Nanobody design against an Enterococcus YdhG-like domain-containing protein

Target sequence: MDSLYHELTQIIEEELQEKGQVYTIGKFTGLGWLFPAEVAGVPKVSLKQYEKTVNLYFFPKENGEPLFPKYESVFKKSNMGKSCLRLKNLNAEKIAAIRALLKKV

Starting nanobody, numbered sequentially along the chain: DVQLVESGGGLVQPGGSLRLSCAASGDIYDALDMGWYRQAPGKQRELVATITVDGIIYYADSVKGRFTISRDNAKNTVYLQMNSLRPEDTAVYYCNALIFLRDPDMGEYWGQGTLVTVSS

Backbone model:
């Protein structure tokens, strides 16, 4: 079941006010948003379904500083990469954090 | 993790040429996008050129026709051939890459920079 993927897609589209587009670059295929005109084929936000997780890829910053470290209490550190949230479920706290992070992409 | 190491900077006269290289090393599944930015003293960092793993290229207007970006995907290495250099090209040149890691994560990485000085 991929209801998590569809729920995350809806959240992203609401916050970014655009529909995602399936894209492929090299060995990566995913759903992408905010394709910059000057860097062809590389969007700022990507979503990809994996076997056990849905992974959200983005680089939220505030005043030039990465924001992910501030959210370790919301997302377990083992589910956070440098630019990736590895999600198995959502709750209200995680959704609020994702919406806040999406405003800072 | 990933490191980007630039080389090839130096001092050159106006009208001269330099070739920059940047090699990415580490746990790389795919180097999705690689490119060059530059920063002159007192100025903002600006995009120079990018090239995707699929060969899609972008150039800033200020370098079109003079600079050529290329890459060797097997070596995860990007090159910038800089011809017809001008004093205005004087800057620290930074390699930038968007890397997909084997432990599935995506990261943006920067090199430490290589100085290009174009002067008589």
């Amino acid at each position: 079941m991929d209801s998590l993927y569809h729920e995350l897609t809806q959240i992203i589209e609401e916050e970014l006010q655009e529909k995602g587009q399936v894209y492929t670059i090299g060995k990566f295929t995913g759903l992408g948003w905010l394709f910059p005109a000057e860097v062809a084929g590389v969007p700022k936000v990507s979503l990809k379904q994996y076997e056990k997780t849905v992974n959200l890829y983005f680089f939220p910053k505030e005043n030039g500083e990465p924001l992910f470290p501030k959210y370790e209490s919301v997302f377990k550190k083992s589910n956070m990469g440098k630019s990736c949230l590895r999600l198995k479920n959502l709750n209200a706290e995680k959704i609020a954090a994702i919406r806040a992070l999406l405003k800072k992409v | 993790d990933v490191q980007l190491v630039e080389s090839g900077g130096g001092l050159v006269q106006p009208g001269g040429s330099l070739r920059l290289s940047c090699a990415a090393s580490g746990d790389i599944y795919d180097a999705l996008d690689m490119g060059w930015y530059r920063q002159a003293p007192g100025k903002q960092r600006e995009l120079v050129a990018t090239i995707t793993v699929d060969g899609i290229i972008y150039y800033a207007d200020s370098v079109k026709g003079r600079f050529t970006i290329s890459r060797d995907n097997a070596k995860n290495t990007v090159y910038l051939q800089m011809n017809s250099l001008r004093p205005e090209d004087t800057a620290v040149y930074y390699c930038n890459a968007l890397i997909f890691l084997r432990d599935p994560d995506m990261g943006e990485y920067w090199g430490q920079g290589t100085l290009v000085t174009v002067s008589s």

All structures and outcomes here reflect a computer model's view of the interface, and none was measured in a laboratory.

Trial 1. Y58M replaced a CDR2 tyrosine that lay against the target's E38. Introduced into the reference, initially the starting nanobody, it produced a large loss in predicted binding. The model could not place the variant reliably. A flexible methionine may have been a poor substitute for a broad, polar-tipped ring beside glutamate.

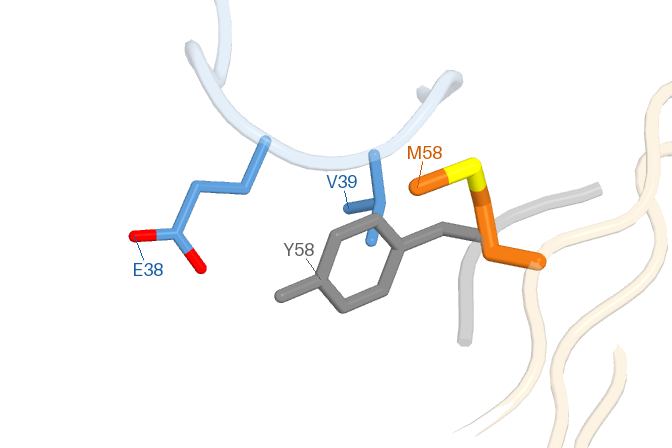
Y58M near the target's E38 and V39, with the old side chain gray, the new one orange and target residues blue. Throughout, dashed lines are the polar contacts of just the one model drawn; the text counts only contacts that most of the models share.

Trial 2. D54S changed a CDR2 aspartate that hydrogen-bonded to the backbone of the target's G26. Relative to the reference, it greatly weakened the predicted association. No dependable binding geometry emerged. Serine can hydrogen-bond too, but perhaps lacked the reach or charge needed here.

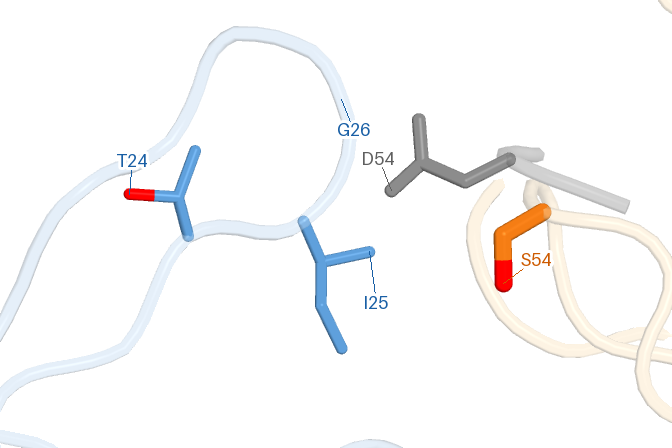
D54S near the target's T24, I25 and G26.

Trial 3. V53L and G107I were evaluated together. CDR2's V53 rested on the target's I25, while CDR3's G107 only grazed the target's F59 and S83. The resulting nanobody was predicted to bind more loosely than the reference. Its placement was uncertain, and either enlarged side chain could have been responsible.

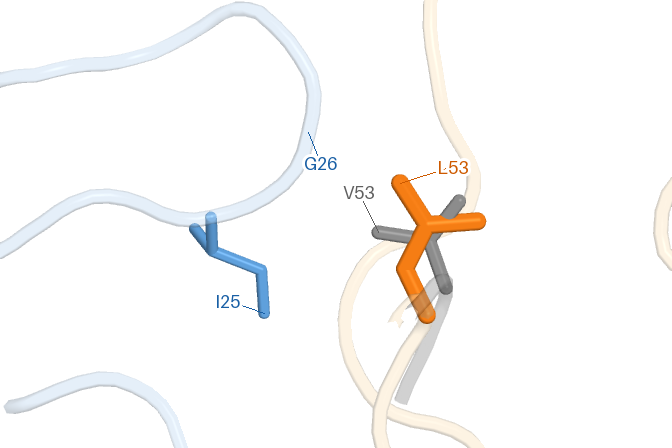
V53L near the target's I25 and G26.

Trial 4. L32T altered a CDR1 leucine touching the target's I25, and G107S added a small polar side chain to CDR3 near the target's F59 and S83. The variant's predicted affinity decreased sharply. The model settled on no clear arrangement. Threonine may have covered I25 less well, although its effect could not be separated from the serine's.

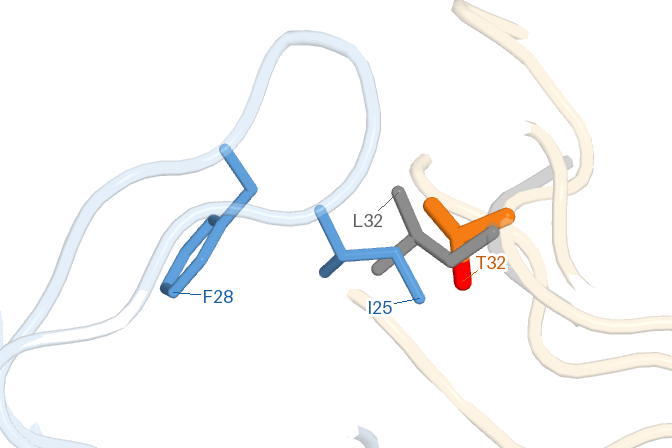
L32T, overlaid on the reference pose, near the target's I25 and F28.

Trial 5. D54S, at the hydrogen bond to the target's G26, was paired with F100E, which replaced a CDR3 ring lying against the target's F28 and Y57. In the reference background, the pair produced a large loss in predicted binding. No reliable pose was found. A carboxylate would plausibly be unwelcome among aromatic rings, but D54S alone had already been very costly.

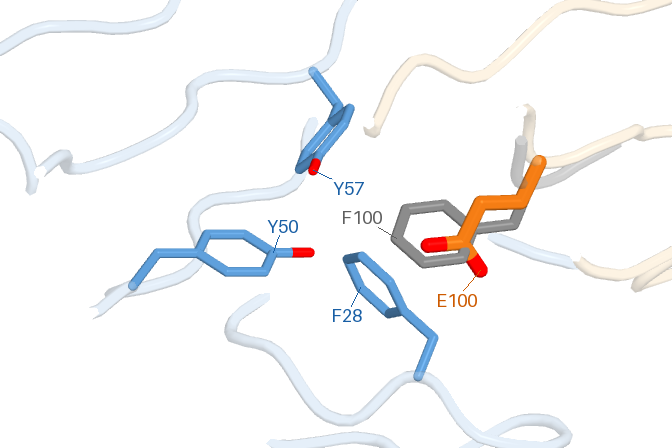
F100E near the target's F28, Y50 and Y57.

Trial 6. L32M was a lone replacement of the CDR1 leucine on the target's I25. It weakened the modelled association relative to the reference and left the pose unresolved. Since methionine is also hydrophobic, leucine's branched shape probably mattered as well as its nonpolar character.

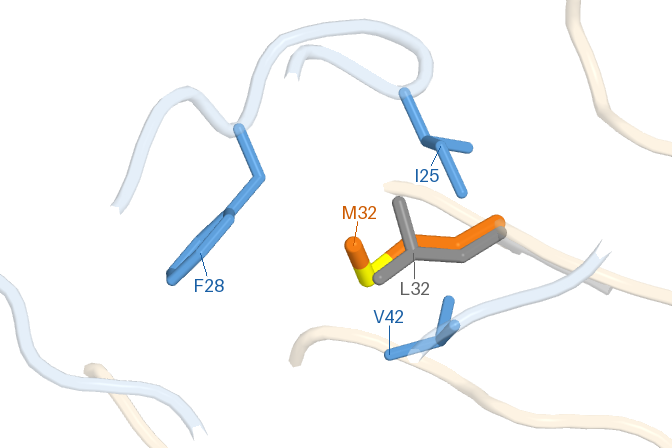
L32M near the target's I25, F28 and V42.

Trial 7. L32W and D103Y introduced two aromatic residues, one at the CDR1 contact with the target's I25 and one where a CDR3 aspartate brushed the target's R86. The result was predicted to be a much looser binder than the reference. It could not be positioned with confidence. Tryptophan may have been too bulky, and tyrosine removed a negative charge near arginine, but neither was tested alone.

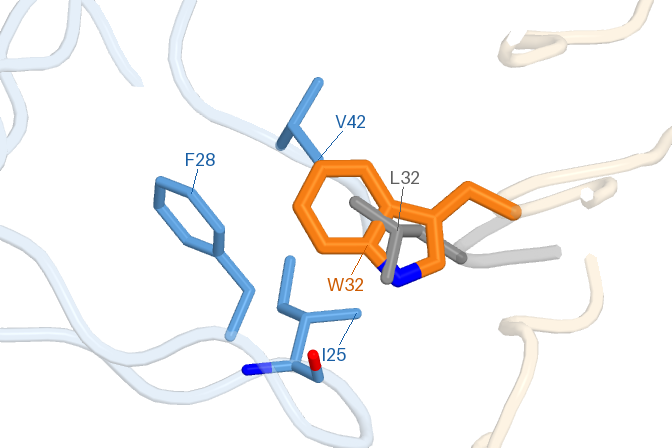
L32W near the target's I25, F28 and V42.

Trial 8. M106F changed a CDR3 methionine that nestled against the target's F28 and Y57 and hydrogen-bonded through its backbone to the target's S83. The variant's predicted affinity decreased. Its binding mode was uncertain. A rigid ring may have fitted poorly where methionine could bend between the target's aromatic residues.

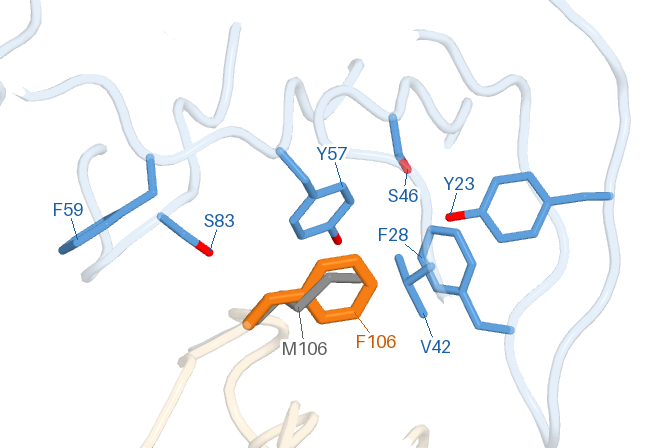
M106F among target residues including F28, Y57, F59 and S83.

Trial 9. D105G removed a CDR3 side chain that lay against the target's G81 and hydrogen-bonded to the backbone of the target's K82. Introduced into the reference, it produced a large loss in computed binding. No trustworthy pose remained. Glycine offers no side chain for hydrogen bonding, which probably cost the loop an anchor.

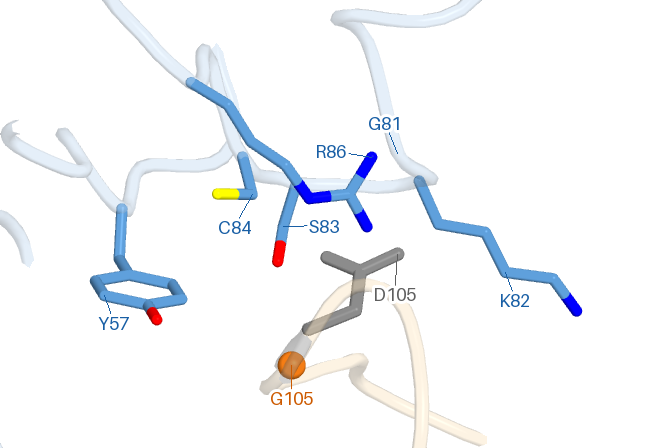
D105G, overlaid on the reference pose, near the target's G81, K82 and S83.

Trial 10. I99V and F100L trimmed neighboring CDR3 residues. I99 had no consistent target contact, whereas F100 touched the target's F28 and Y57. Together they greatly strengthened the predicted association, and the variant became the reference. V99 likewise made no lasting contact, L100 kept F28 but lost Y57, and the backbone of the binder's P104 gained a hydrogen bond to Y57. The smaller residues may have let the loop settle more favorably, though neither could be credited separately.

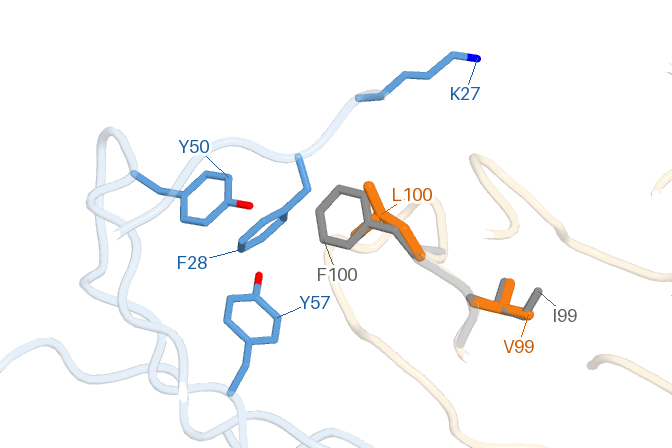
F100L and I99V near the target's K27, F28, Y50 and Y57.

Trial 11. P104R replaced the CDR3 proline that rested on the target's Y50 and made the backbone hydrogen bond to the target's Y57. The resulting nanobody was predicted to bind more tightly and became the reference, now carrying three replacements. R104 kept both interactions. The binder's D103 gained a salt bridge with the target's R86, while its Y109 lost packing against the target's K82. Removing proline's backbone constraint may have helped D103 reach its partner.

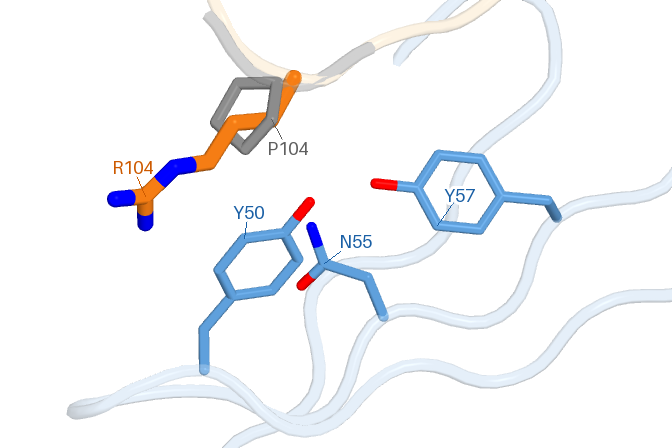
P104R near the target's Y50, N55 and Y57.

Trial 12. D105Y changed an aspartate that, in the current reference, touched the target's G81 and K82 and hydrogen-bonded to the K82 and S83 backbones and the S83 side chain. The variant's predicted affinity fell steeply. The model gave no convincing placement. With both glycine and tyrosine faring badly, this target loop appeared to need a compact carboxylate able to accept several hydrogen bonds.

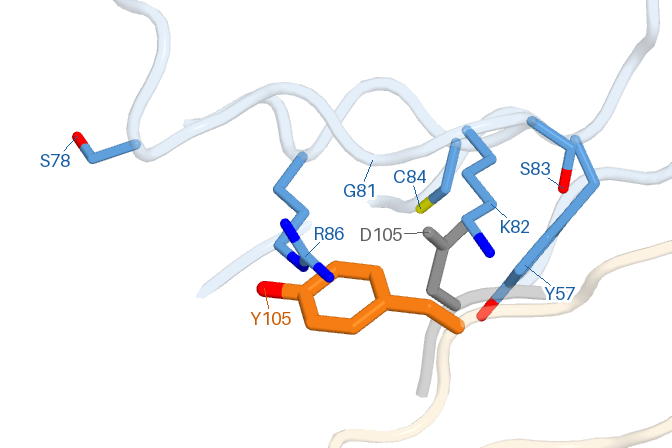
D105Y, overlaid on the reference pose, near the target's G81, K82, S83 and R86.

Trial 13. D54P replaced the CDR2 hydrogen-bond partner of the target's G26, and R104Y changed the CDR3 residue contacting the target's Y50 and Y57. Added to the reference, they produced a large loss in predicted binding. Y104 preserved both contacts, but P54 made no stable ones. The binder's V53 shifted from the target's I25 to G26, and its L32 and Y58 lost the target's V42 and E38, respectively. This pattern and the earlier D54S result pointed toward proline disturbing CDR2, without excluding a cost from tyrosine.

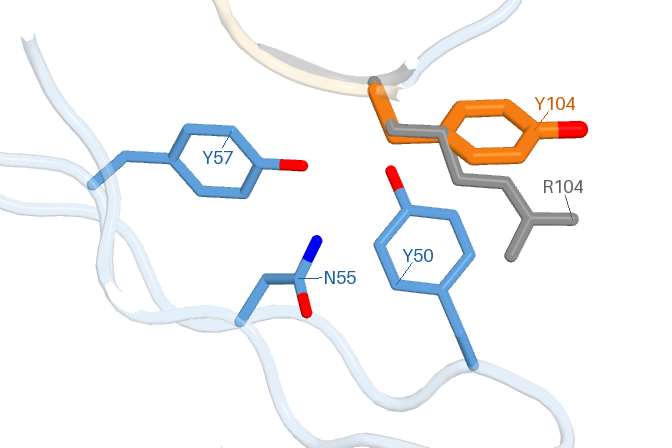
R104Y near the target's Y50, N55 and Y57.

Trial 14. T50M and G107N enlarged two marginal residues: CDR2's T50, which skimmed the target's A40, and CDR3's G107, near the target's F59 and S83. They left the predicted association essentially unaltered, and the reference was kept. M50 reached the target's V39, and N107 met the target's K82 as the binder's D105 lost its packing there. The gains and loss may have cancelled. Glycine was evidently not essential at 107 in this background.

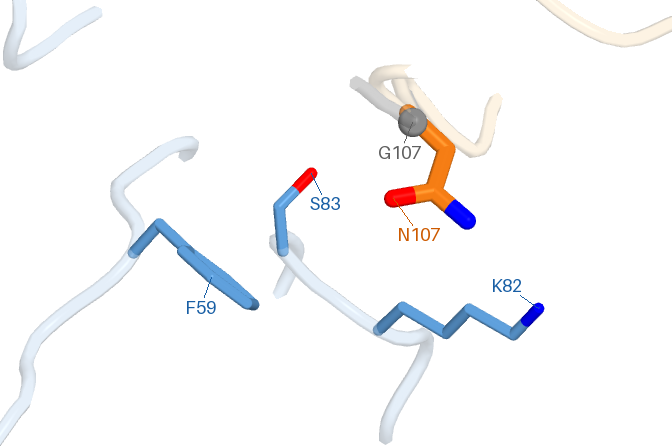
G107N near the target's F59, K82 and S83.

Trial 15. I56R put a charged residue in place of the CDR2 isoleucine on the target's A40. The variant was predicted to bind about as tightly as the reference and was not carried forward. R56 hydrogen-bonded to the backbone of the target's T24 instead, and the binder's D54 gained contact with the target's I25. These interactions apparently compensated for the lost hydrophobic contact.

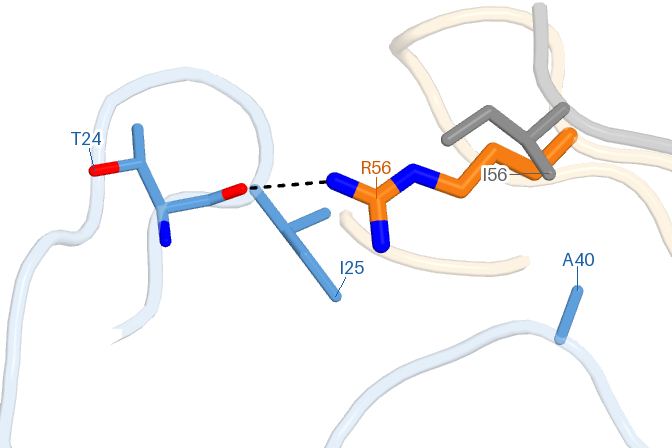
I56R near the target's T24, I25 and A40.

Trial 16. V53W replaced the CDR2 valine resting on the target's I25. The variant's predicted affinity decreased greatly. W53 lay against the target's G26 instead, and the salt bridge between the binder's D103 and the target's R86 disappeared. Taken with the V53L variant, this suggested little room for a larger side chain.

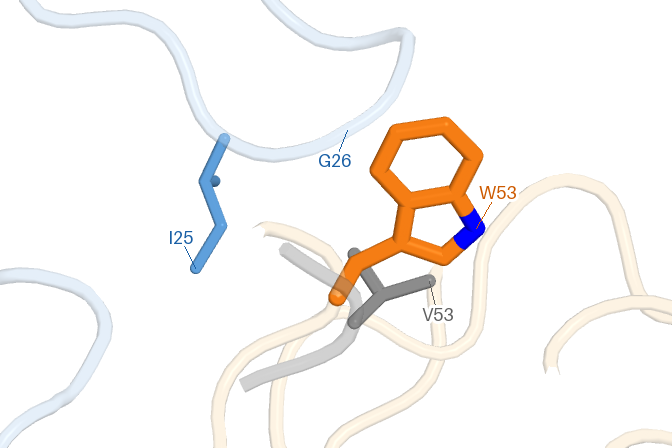
V53W near the target's I25 and G26.

Trial 17. D33N neutralized a CDR1 aspartate that, in the current reference, only brushed the target's A40 and G41. It produced a gain in predicted binding and was retained. N33 lay against the target's V42, and the binder's framework L47 gained contact with the target's E38. Meanwhile, the binder's L32 and L98 lost V42, and its Y58 lost the target's V39. The contacts alone did not explain the gain, but a neutral amide may have been easier to bury against this nonpolar patch.

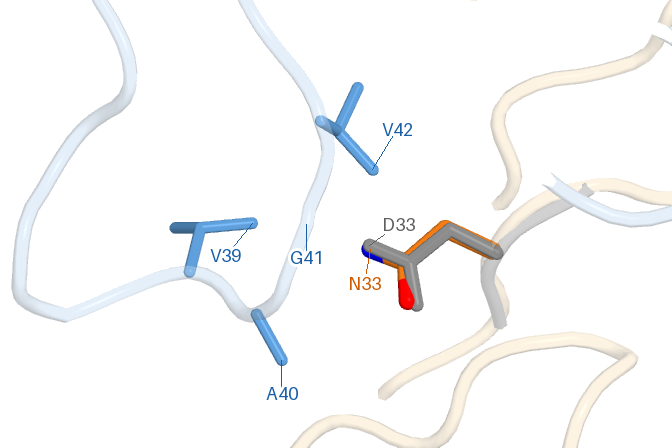
D33N near the target's V39, A40, G41 and V42.

The best design overall carried D33N, I99V, F100L and P104R. It had a confidently modelled interface and was predicted to bind far better than the starting nanobody.

Final sequence: DVQLVESGGGLVQPGGSLRLSCAASGDIYDALNMGWYRQAPGKQRELVATITVDGIIYYADSVKGRFTISRDNAKNTVYLQMNSLRPEDTAVYYCNALVLLRDRDMGEYWGQGTLVTVSS

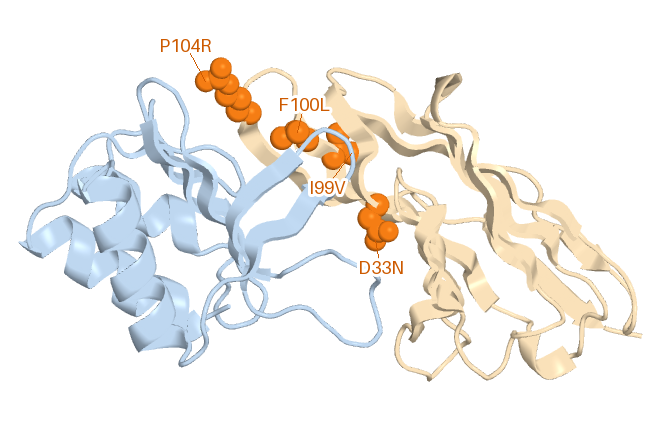
The final complex, with the target pale blue, the binder pale orange and side chains that differ from the start shown as orange spheres.

In CDR3, the predictions favored aspartate at 105 for hydrogen bonding to the target's K82 and S83, and flexible methionine at 106 against the target's F28 and Y57. They also favored leucine at 100 on F28, tested only alongside valine at 99, and arginine over proline at 104 beside the target's Y50. That arginine came with a salt bridge from the binder's D103 to the target's R86.

In CDR1 and CDR2, the predictions favored leucine at 32 and valine at 53 around the target's I25, aspartate at 54 for the target's G26 backbone, tyrosine at 58 against the target's E38, and neutral asparagine at 33 by the target's V42. Other modelled contacts went untested, including the binder's Y29 and D30 with the target's K27, its L98 and E108 with the target's F59, and its D1 and Y109 with the target's K82.

Binder positions 50, 56 and 107 tolerated some change without predicted benefit. The predictions argued against giving up the aspartates at 54 and 105, putting bulky aromatic rings at 53 or 106, and substituting methionine at 32 or 58.